# A Minibinder on a Hydrogenase Maturation Protease

On this hydrogenase maturation protease from Actinomycetota, the binder covers a hydrophobic patch formed by helices, an adjoining strand, and loops bearing both acidic and nonpolar side chains. It is a 93-residue minibinder that meets this surface with its first two helices and the loop between them.

Target sequence: MANALIICIGNVARGDDGVAHAVGSRLSATTMDGVVVLSAVDLDVAMAFDVAHADLFVVVDAQRRTEPPVVIEPIPIGSSGRATGHGMDAPTLLALASSLYDRAPSRALIVSVAAPVMGHGVGLSPVAEAACEEATSVVIDVIAAEPHA

Starting binder sequence: DEKKELLKELFEISLKKLKKEGKEKKEEIEKNNFTKSELKQILKEFEQQKERLVRLFKYFKKISGVSEDFYDIDKLFKEIIAFLKEQIEKKKD

Predicted complex (target, then binder):
């Protein structure tokens, strides 16, 4: 069984920016051996240990758009790991995991989810709700496709 | 050496970001009507974040040989965790 780490980032109090947390909740409700799901407002260097010890690393994040509902992209490997004024992004966290712990996942992906309405308040728009459902399915498929199953 | 300096920089950035996040979350909770379940999830996230920072700080101390106080980590999390627990108690209906 592949060891998978899914980090769902966003702010549930900012409308559709909570969509990744909703994906995380659905994934947690689905029992999957070897899968760890984390939810947080933002990526943080303290997560580097978890990233370094995963075989599959997936970041689920909201993107301000109406379509497409889900986009999956590889995380670039080899970005120099210096914290910048832009906060912690997934390429930087991945590079830090390698630099600090001399380990890296074999696959690293960003799954971005349509999140058109990022206003104040808790709750997802209909577009984000539909995108959440699709994103959950996409992440499950990615986990199932790991060659260690 | 370079790893020690990198870790110190990153730890300080993380502490600053967490302090900001705690402040913002407190304001959001005061301005929004979160359910008990949502508040419990937020509390869990902060508790897990605290444990990750403690783990990172232990690693830093190990590689640097420094026996620094955990004071800033404890202080930062103590306030927001106490606030969240109070908010959850108010929602026991």
């Amino acid at each position: 069984m592949a060891n998978a780490l899914i980090i769902c980032i966003g702010n549930v109090a900012r409308g559709d920016d909570g969509v990744a947390h909703a994906v995380g909740s659905r994934l947690s409700a689905t029992t999957m051996d070897g899968v760890v799901v984390l939810s947080a407002v933002d990526l943080d260097v303290a997560m580097a240990f978890d990233v370094a010890h995963a075989d599959l690393f997936v970041v689920v994040d909201a993107q301000r758009r109406t379509e497409p509902p889900v986009v999956i992209e590889p995380i670039p490997i080899g970005s120099s790991g210096r914290a910048t004024g832009h906060g912690m992004d997934a390429p930087t966290l991945l590079a830090l995991a390698s630099s600090l712990y001399d380990r890296a996942p074999s696959r690293a992906l960003i799954v971005s989810v349509a999140a058109p309405v990022m206003g104040h308040g808790v709750g997802l728009s209909p577009v984000a709700e539909a995108a959440c459902e699709e994103a959950t399915s996409v992440v499950i498929d990615v986990i199932a496709a790991e060659p260690h199953a | 050496d370079e790893k020690k300096e990198l870790l110190k920089e990153l730890f300080e950035i993380s502490l600053k970001k967490l302090k900001k996040e705690g402040k913002e979350k407190k304001e959001e909770i005061e301005k929004n009507n979160f359910t008990k379940s949502e508040l419990k999830q937020i509390l869990k996230e902060f508790e897990q974040q605290k444990e990750r920072l403690v783990r990172l700080f232990k690693y830093f101390k190990k590689i640097s040989g420094v026996s620094e106080d955990f004071y800033d980590i404890d202080k930062l999390f103590k306030e927001i965790i106490a606030f969240l627990k109070e908010q959850i108690e108010k929602k026991k209906d």

All structures here are models, and every effect on binding is a prediction drawn from them. Each variant carries one change to the binder and is compared with the parent sequence, the best design up to that point.

## The strand and the helical patch

The first variant has valine in place of Glu45, a second-helix residue that hydrogen-bonds to target His21 and rests against target Ser39. It ranks lower. Valine still meets Ser39 but cannot form the hydrogen bond, which may account for the loss.

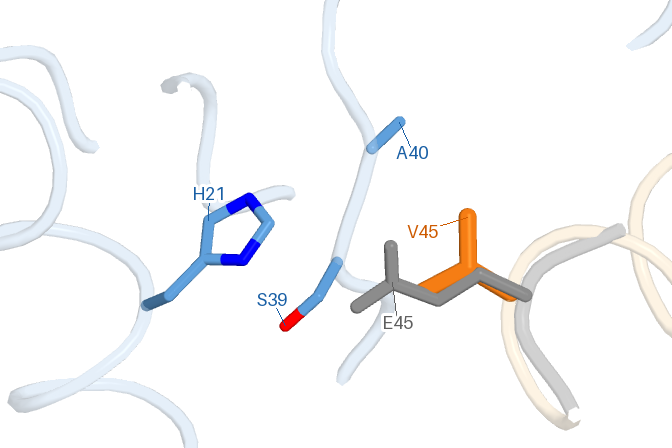
Valine in place of Glu45 near target His21 and Ser39, with the old side chain gray, the new one orange and target residues blue. Each close-up shows one of several predicted models, with close polar atoms joined by dashes; only those that persist from model to model count as bonds in the text.

Farther along that helix, Tyr59 hydrogen-bonds to the backbone of target Leu100 and lies against target Tyr101. Tryptophan in its place is predicted to destabilize the complex greatly. The indole keeps the Tyr101 contact, but the backbone bond disappears, as do several polar links elsewhere. A larger ring apparently cannot substitute for a well-placed hydroxyl.

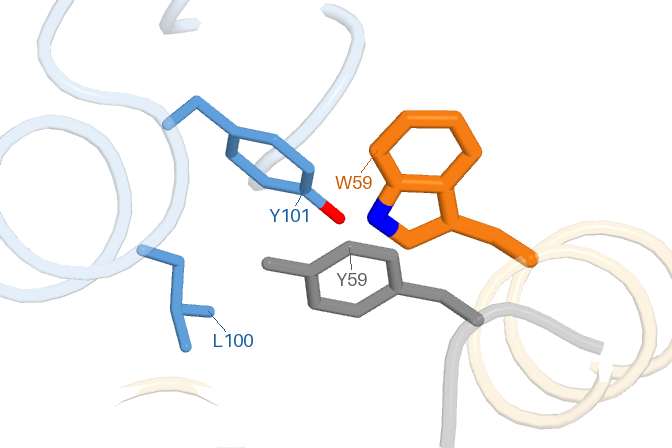
Tryptophan in place of Tyr59, with target Leu100 and Tyr101.

In the first helix, Leu10 nestles against target Val45 and Leu96. With isoleucine in its place, the design ranks lower. Isoleucine keeps these partners and reaches target Leu100, yet contacts elsewhere vanish, including the hydrogen bond from binder Ser14 to target Asp44. Branching nearer the backbone may shift how the helix sits.

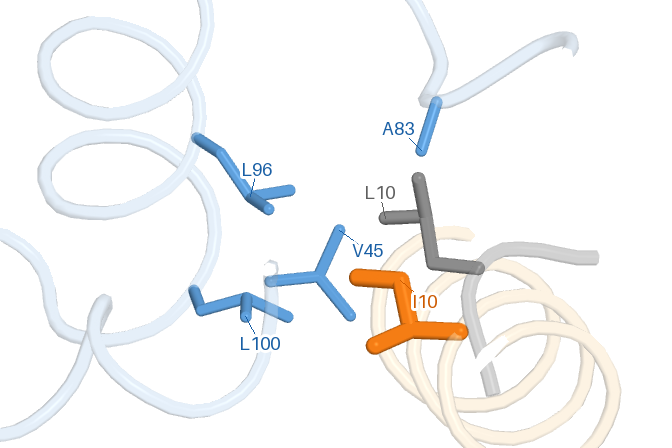
Isoleucine in place of Leu10, with target Val45, Leu96 and Leu100.

Tryptophan in place of Leu56, which touches target Ala46 from the second helix, ranks far lower. The ring adds contact with target Val45, but binder Arg55 loses its hydrogen bond to the Ala46 backbone, and binder Glu9 its salt bridge to target Arg82. The space probably cannot take such bulk.

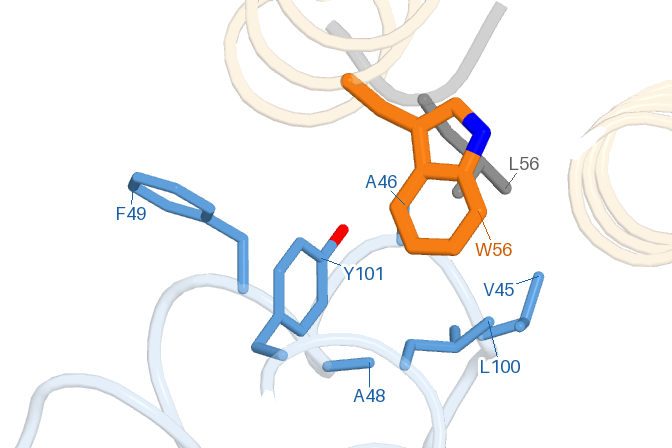
Tryptophan in place of Leu56, with target Val45, Ala46, Phe49 and their neighbors.

Leu6, in the first helix, only grazes target Gly81, Arg82, Leu96 and Ser99. Alanine in its place ranks far lower, and the binder can no longer be placed reliably on the target. Such light contacts do not explain this, though leucine may support the binder's own fold.

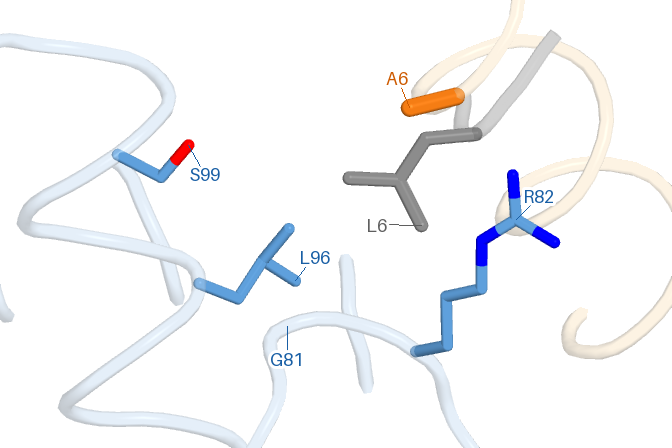
Alanine in place of Leu6, with target Gly81, Arg82, Leu96 and Ser99.

## The target's loops

Phe34, in the binder's connecting loop, lies against target Ala13 and Val122. Leucine in its place is predicted to destabilize the complex. It holds no consistent contact with the target, suggesting that the ring's reach matters.

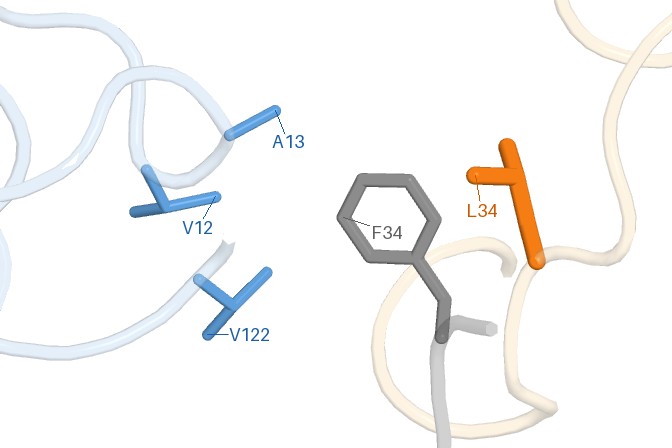
Leucine in place of Phe34, with target Val12, Ala13 and Val122.

The next variant has glutamine in place of Glu21, whose negative charge on the first helix sits close to that of target Asp42. It ranks higher and becomes the parent sequence. Glutamine merely brushes target Val41 and Asp42, so the likely benefit is relief of repulsion by a neutral side chain of similar size.

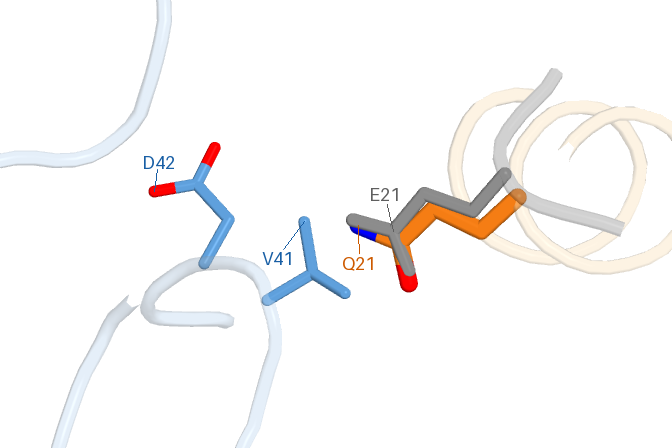
Glutamine in place of Glu21, with target Val41 and Asp42.

Also in the first helix, Glu28 hydrogen-bonds to target Asn11 and touches target Ala13. Aspartate in its place is predicted to stabilize the complex, and the change joins Gln21 in the parent sequence. The Ala13 contact remains while the hydrogen bond is lost, so the contacts leave the gain unexplained. A shorter acid may simply fit better.

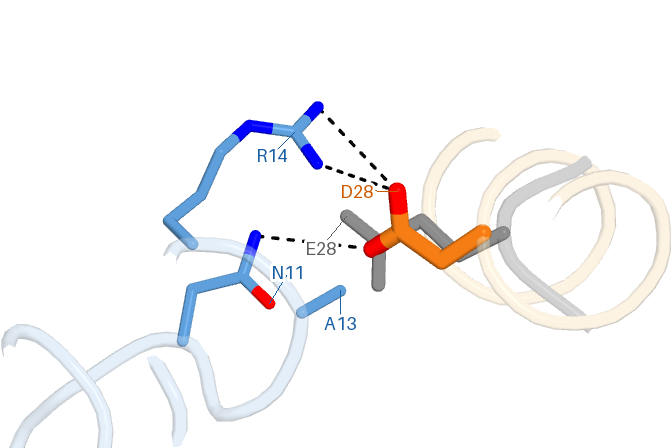
Aspartate in place of Glu28, with target Asn11, Ala13 and Arg14.

## The borders and center of the interface

Glutamine in place of Tyr59, the residue engaging target Tyr101 and the Leu100 backbone, ranks lower. It touches Tyr101 and hydrogen-bonds to it, and binder Leu6 and Leu10 gain contact with Leu100. Like tryptophan, however, it misses the backbone bond, which suggests that tyrosine's pairing of ring and hydroxyl is what suits this site.

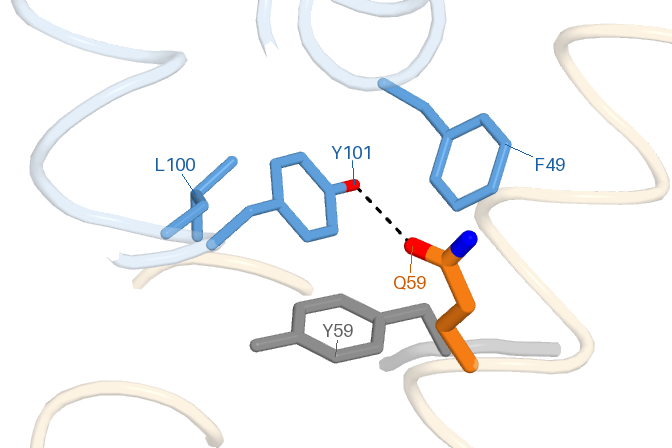
Glutamine in place of Tyr59, with target Phe49, Leu100 and Tyr101.

Asp28 now rests against target Ala13. Putting leucine in its place brings a large predicted destabilization. Leucine also touches Ala13, but binder Asn32 parts from target Val122, and binder Phe34 from target Val12. The position seems to prefer a short polar group, perhaps because it leaves the neighboring loop undisturbed.

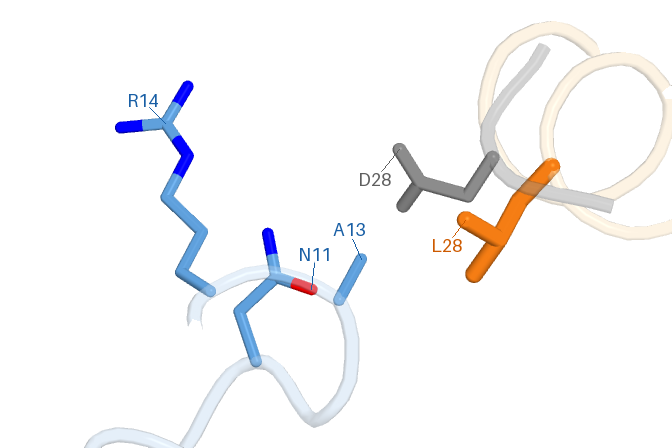
Leucine in place of Asp28, with target Asn11, Ala13 and Arg14.

Ile13, on the first helix, makes only glancing contact with target Ala83. Phenylalanine in its place leaves the ranking essentially unchanged, and the parent sequence keeps isoleucine. The ring reaches target Gly85, but this peripheral contact appears to add little.

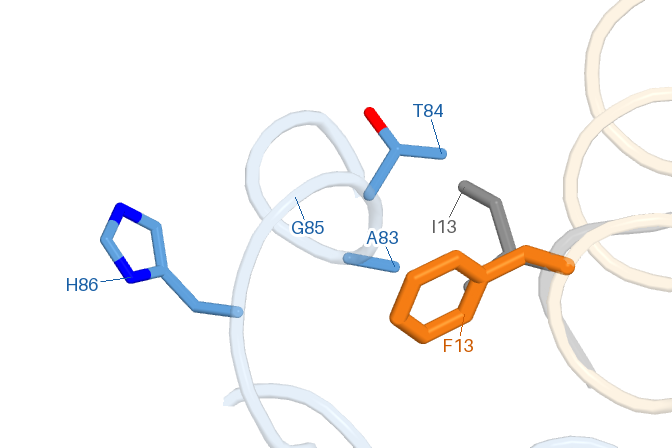
Phenylalanine in place of Ile13, with target Ala83 through His86.

Its neighbor Ser14 hydrogen-bonds to target Asp44. A variant with glutamine in its place ranks lower. Glutamine presses against target Asp44 and Val45 without that bond, and binder Gln49 loses its own hydrogen bond to Asp44. Although binder Arg52 gains a salt bridge there, the longer side chain probably crowds an arrangement that serine fits.

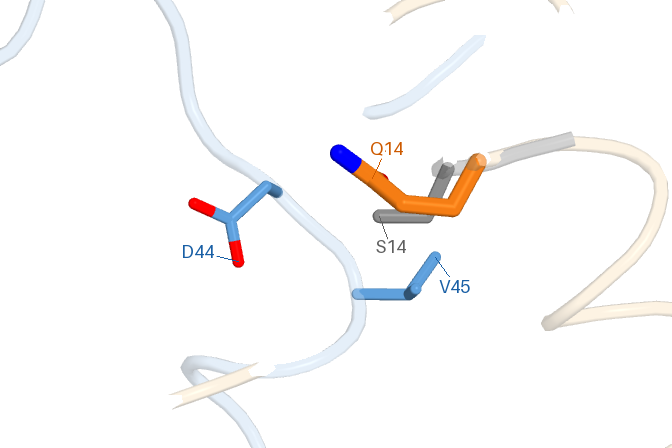
Glutamine in place of Ser14, with target Asp44 and Val45.

## The connecting loop and the second helix

In the binder's loop, Asn32 touches target Val122. Valine in its place is predicted to destabilize the complex markedly. It contacts both Val122 and target Ala13, but binder Gln49, Arg52 and Leu56 lose their respective contacts with target Asp44, Leu38 and Val45. Asparagine readily adopts loop conformations that valine resists, so an altered loop may displace the second helix.

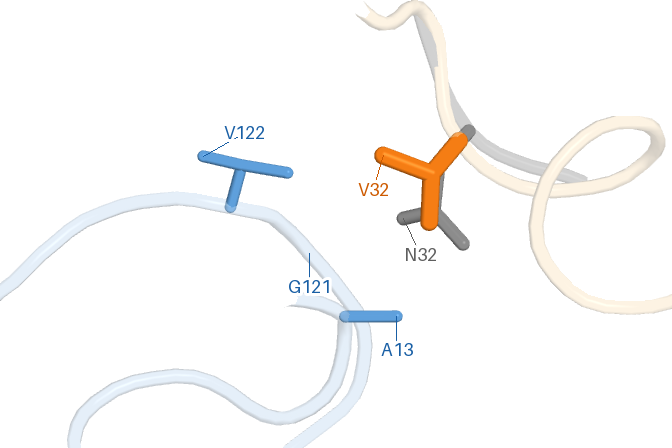
Valine in place of Asn32, with target Ala13, Gly121 and Val122.

In the current parent sequence, Phe34 spans target Val12 and Val122. Isoleucine in its place ranks far lower. It loses Val12 and scarcely reaches Val122, probably because it is too short to bridge the target's loops.

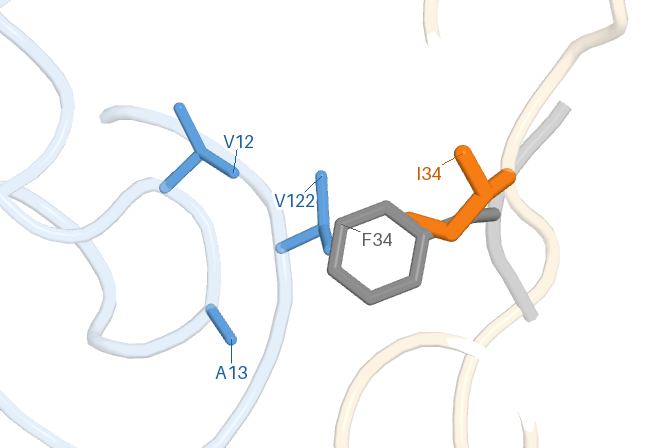
Isoleucine in place of Phe34, with target Val12, Ala13 and Val122.

Leucine in place of Phe34 is then tried again, now with Gln21 and Asp28 present and the ring lying against target Val12 and Val122. This time the variant ranks far lower. Leucine retains only Val122, again suggesting that a smaller aliphatic group cannot cover the same surface.

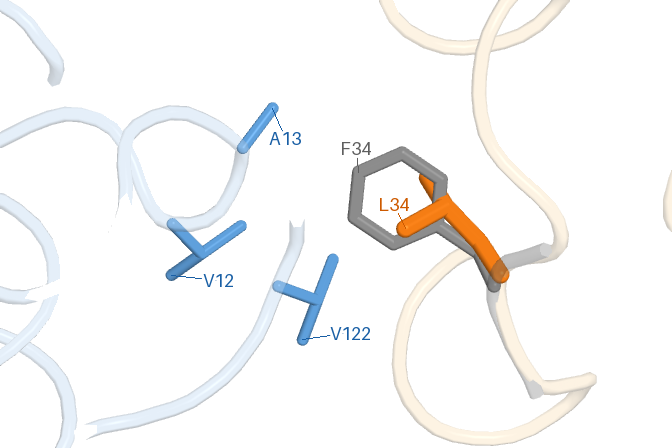
Leucine in place of Phe34 in the updated binder, with target Val12, Ala13 and Val122.

On the second helix, Arg55 forms a salt bridge with target Asp50, hydrogen-bonds to the target's Ala46 backbone and lies along target Phe49. Methionine in its place is predicted to destabilize the complex. It finds no lasting partner on the target, presumably because it lacks the charged tip that anchors arginine.

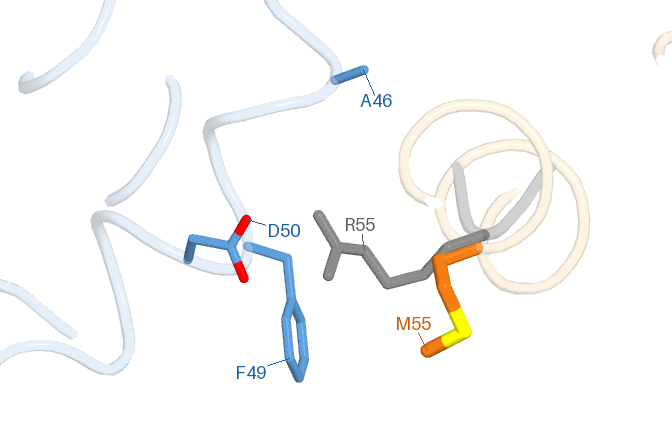
Methionine in place of Arg55, with target Ala46, Phe49 and Asp50.

## The interface as a whole

The best design carries glutamine in place of Glu21 and aspartate in place of Glu28. It ranks far higher than the starting binder, and its interface is modeled with confidence.

Final binder sequence: DEKKELLKELFEISLKKLKKQGKEKKEDIEKNNFTKSELKQILKEFEQQKERLVRLFKYFKKISGVSEDFYDIDKLFKEIIAFLKEQIEKKKD

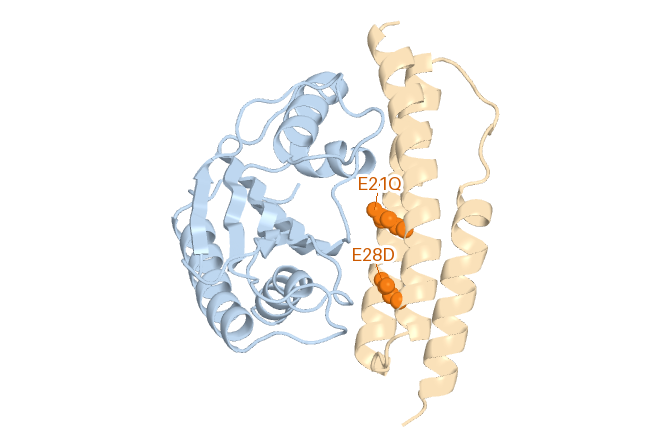
The final complex, with the target pale blue, the binder pale orange and the changed side chains as orange spheres.

On the hydrophobic patch around target Val45, Ala46 and Leu96, the predictions favor leucine at binder positions 10 and 56, with Leu6 retained nearby. They favor polar groups of the right reach around it: binder Ser14 for target Asp44, Arg55 for target Asp50 and the Ala46 backbone, and Tyr59 for the target's Leu100 backbone. Glutamate is preferred to valine at binder position 45, beside target Ser39.

Toward the target's loops, they favor neutral glutamine at binder position 21 near target Asp42, short aspartate at 28 beside target Ala13, asparagine at 32, and a phenylalanine ring at 34 across target Val12 and Val122. They disfavor negative charge facing Asp42, extra bulk at binder positions 14, 56 and 59, smaller side chains at 6 and 34, and nonpolar replacements at 28, 32 and 55, even where a replacement adds a contact of its own.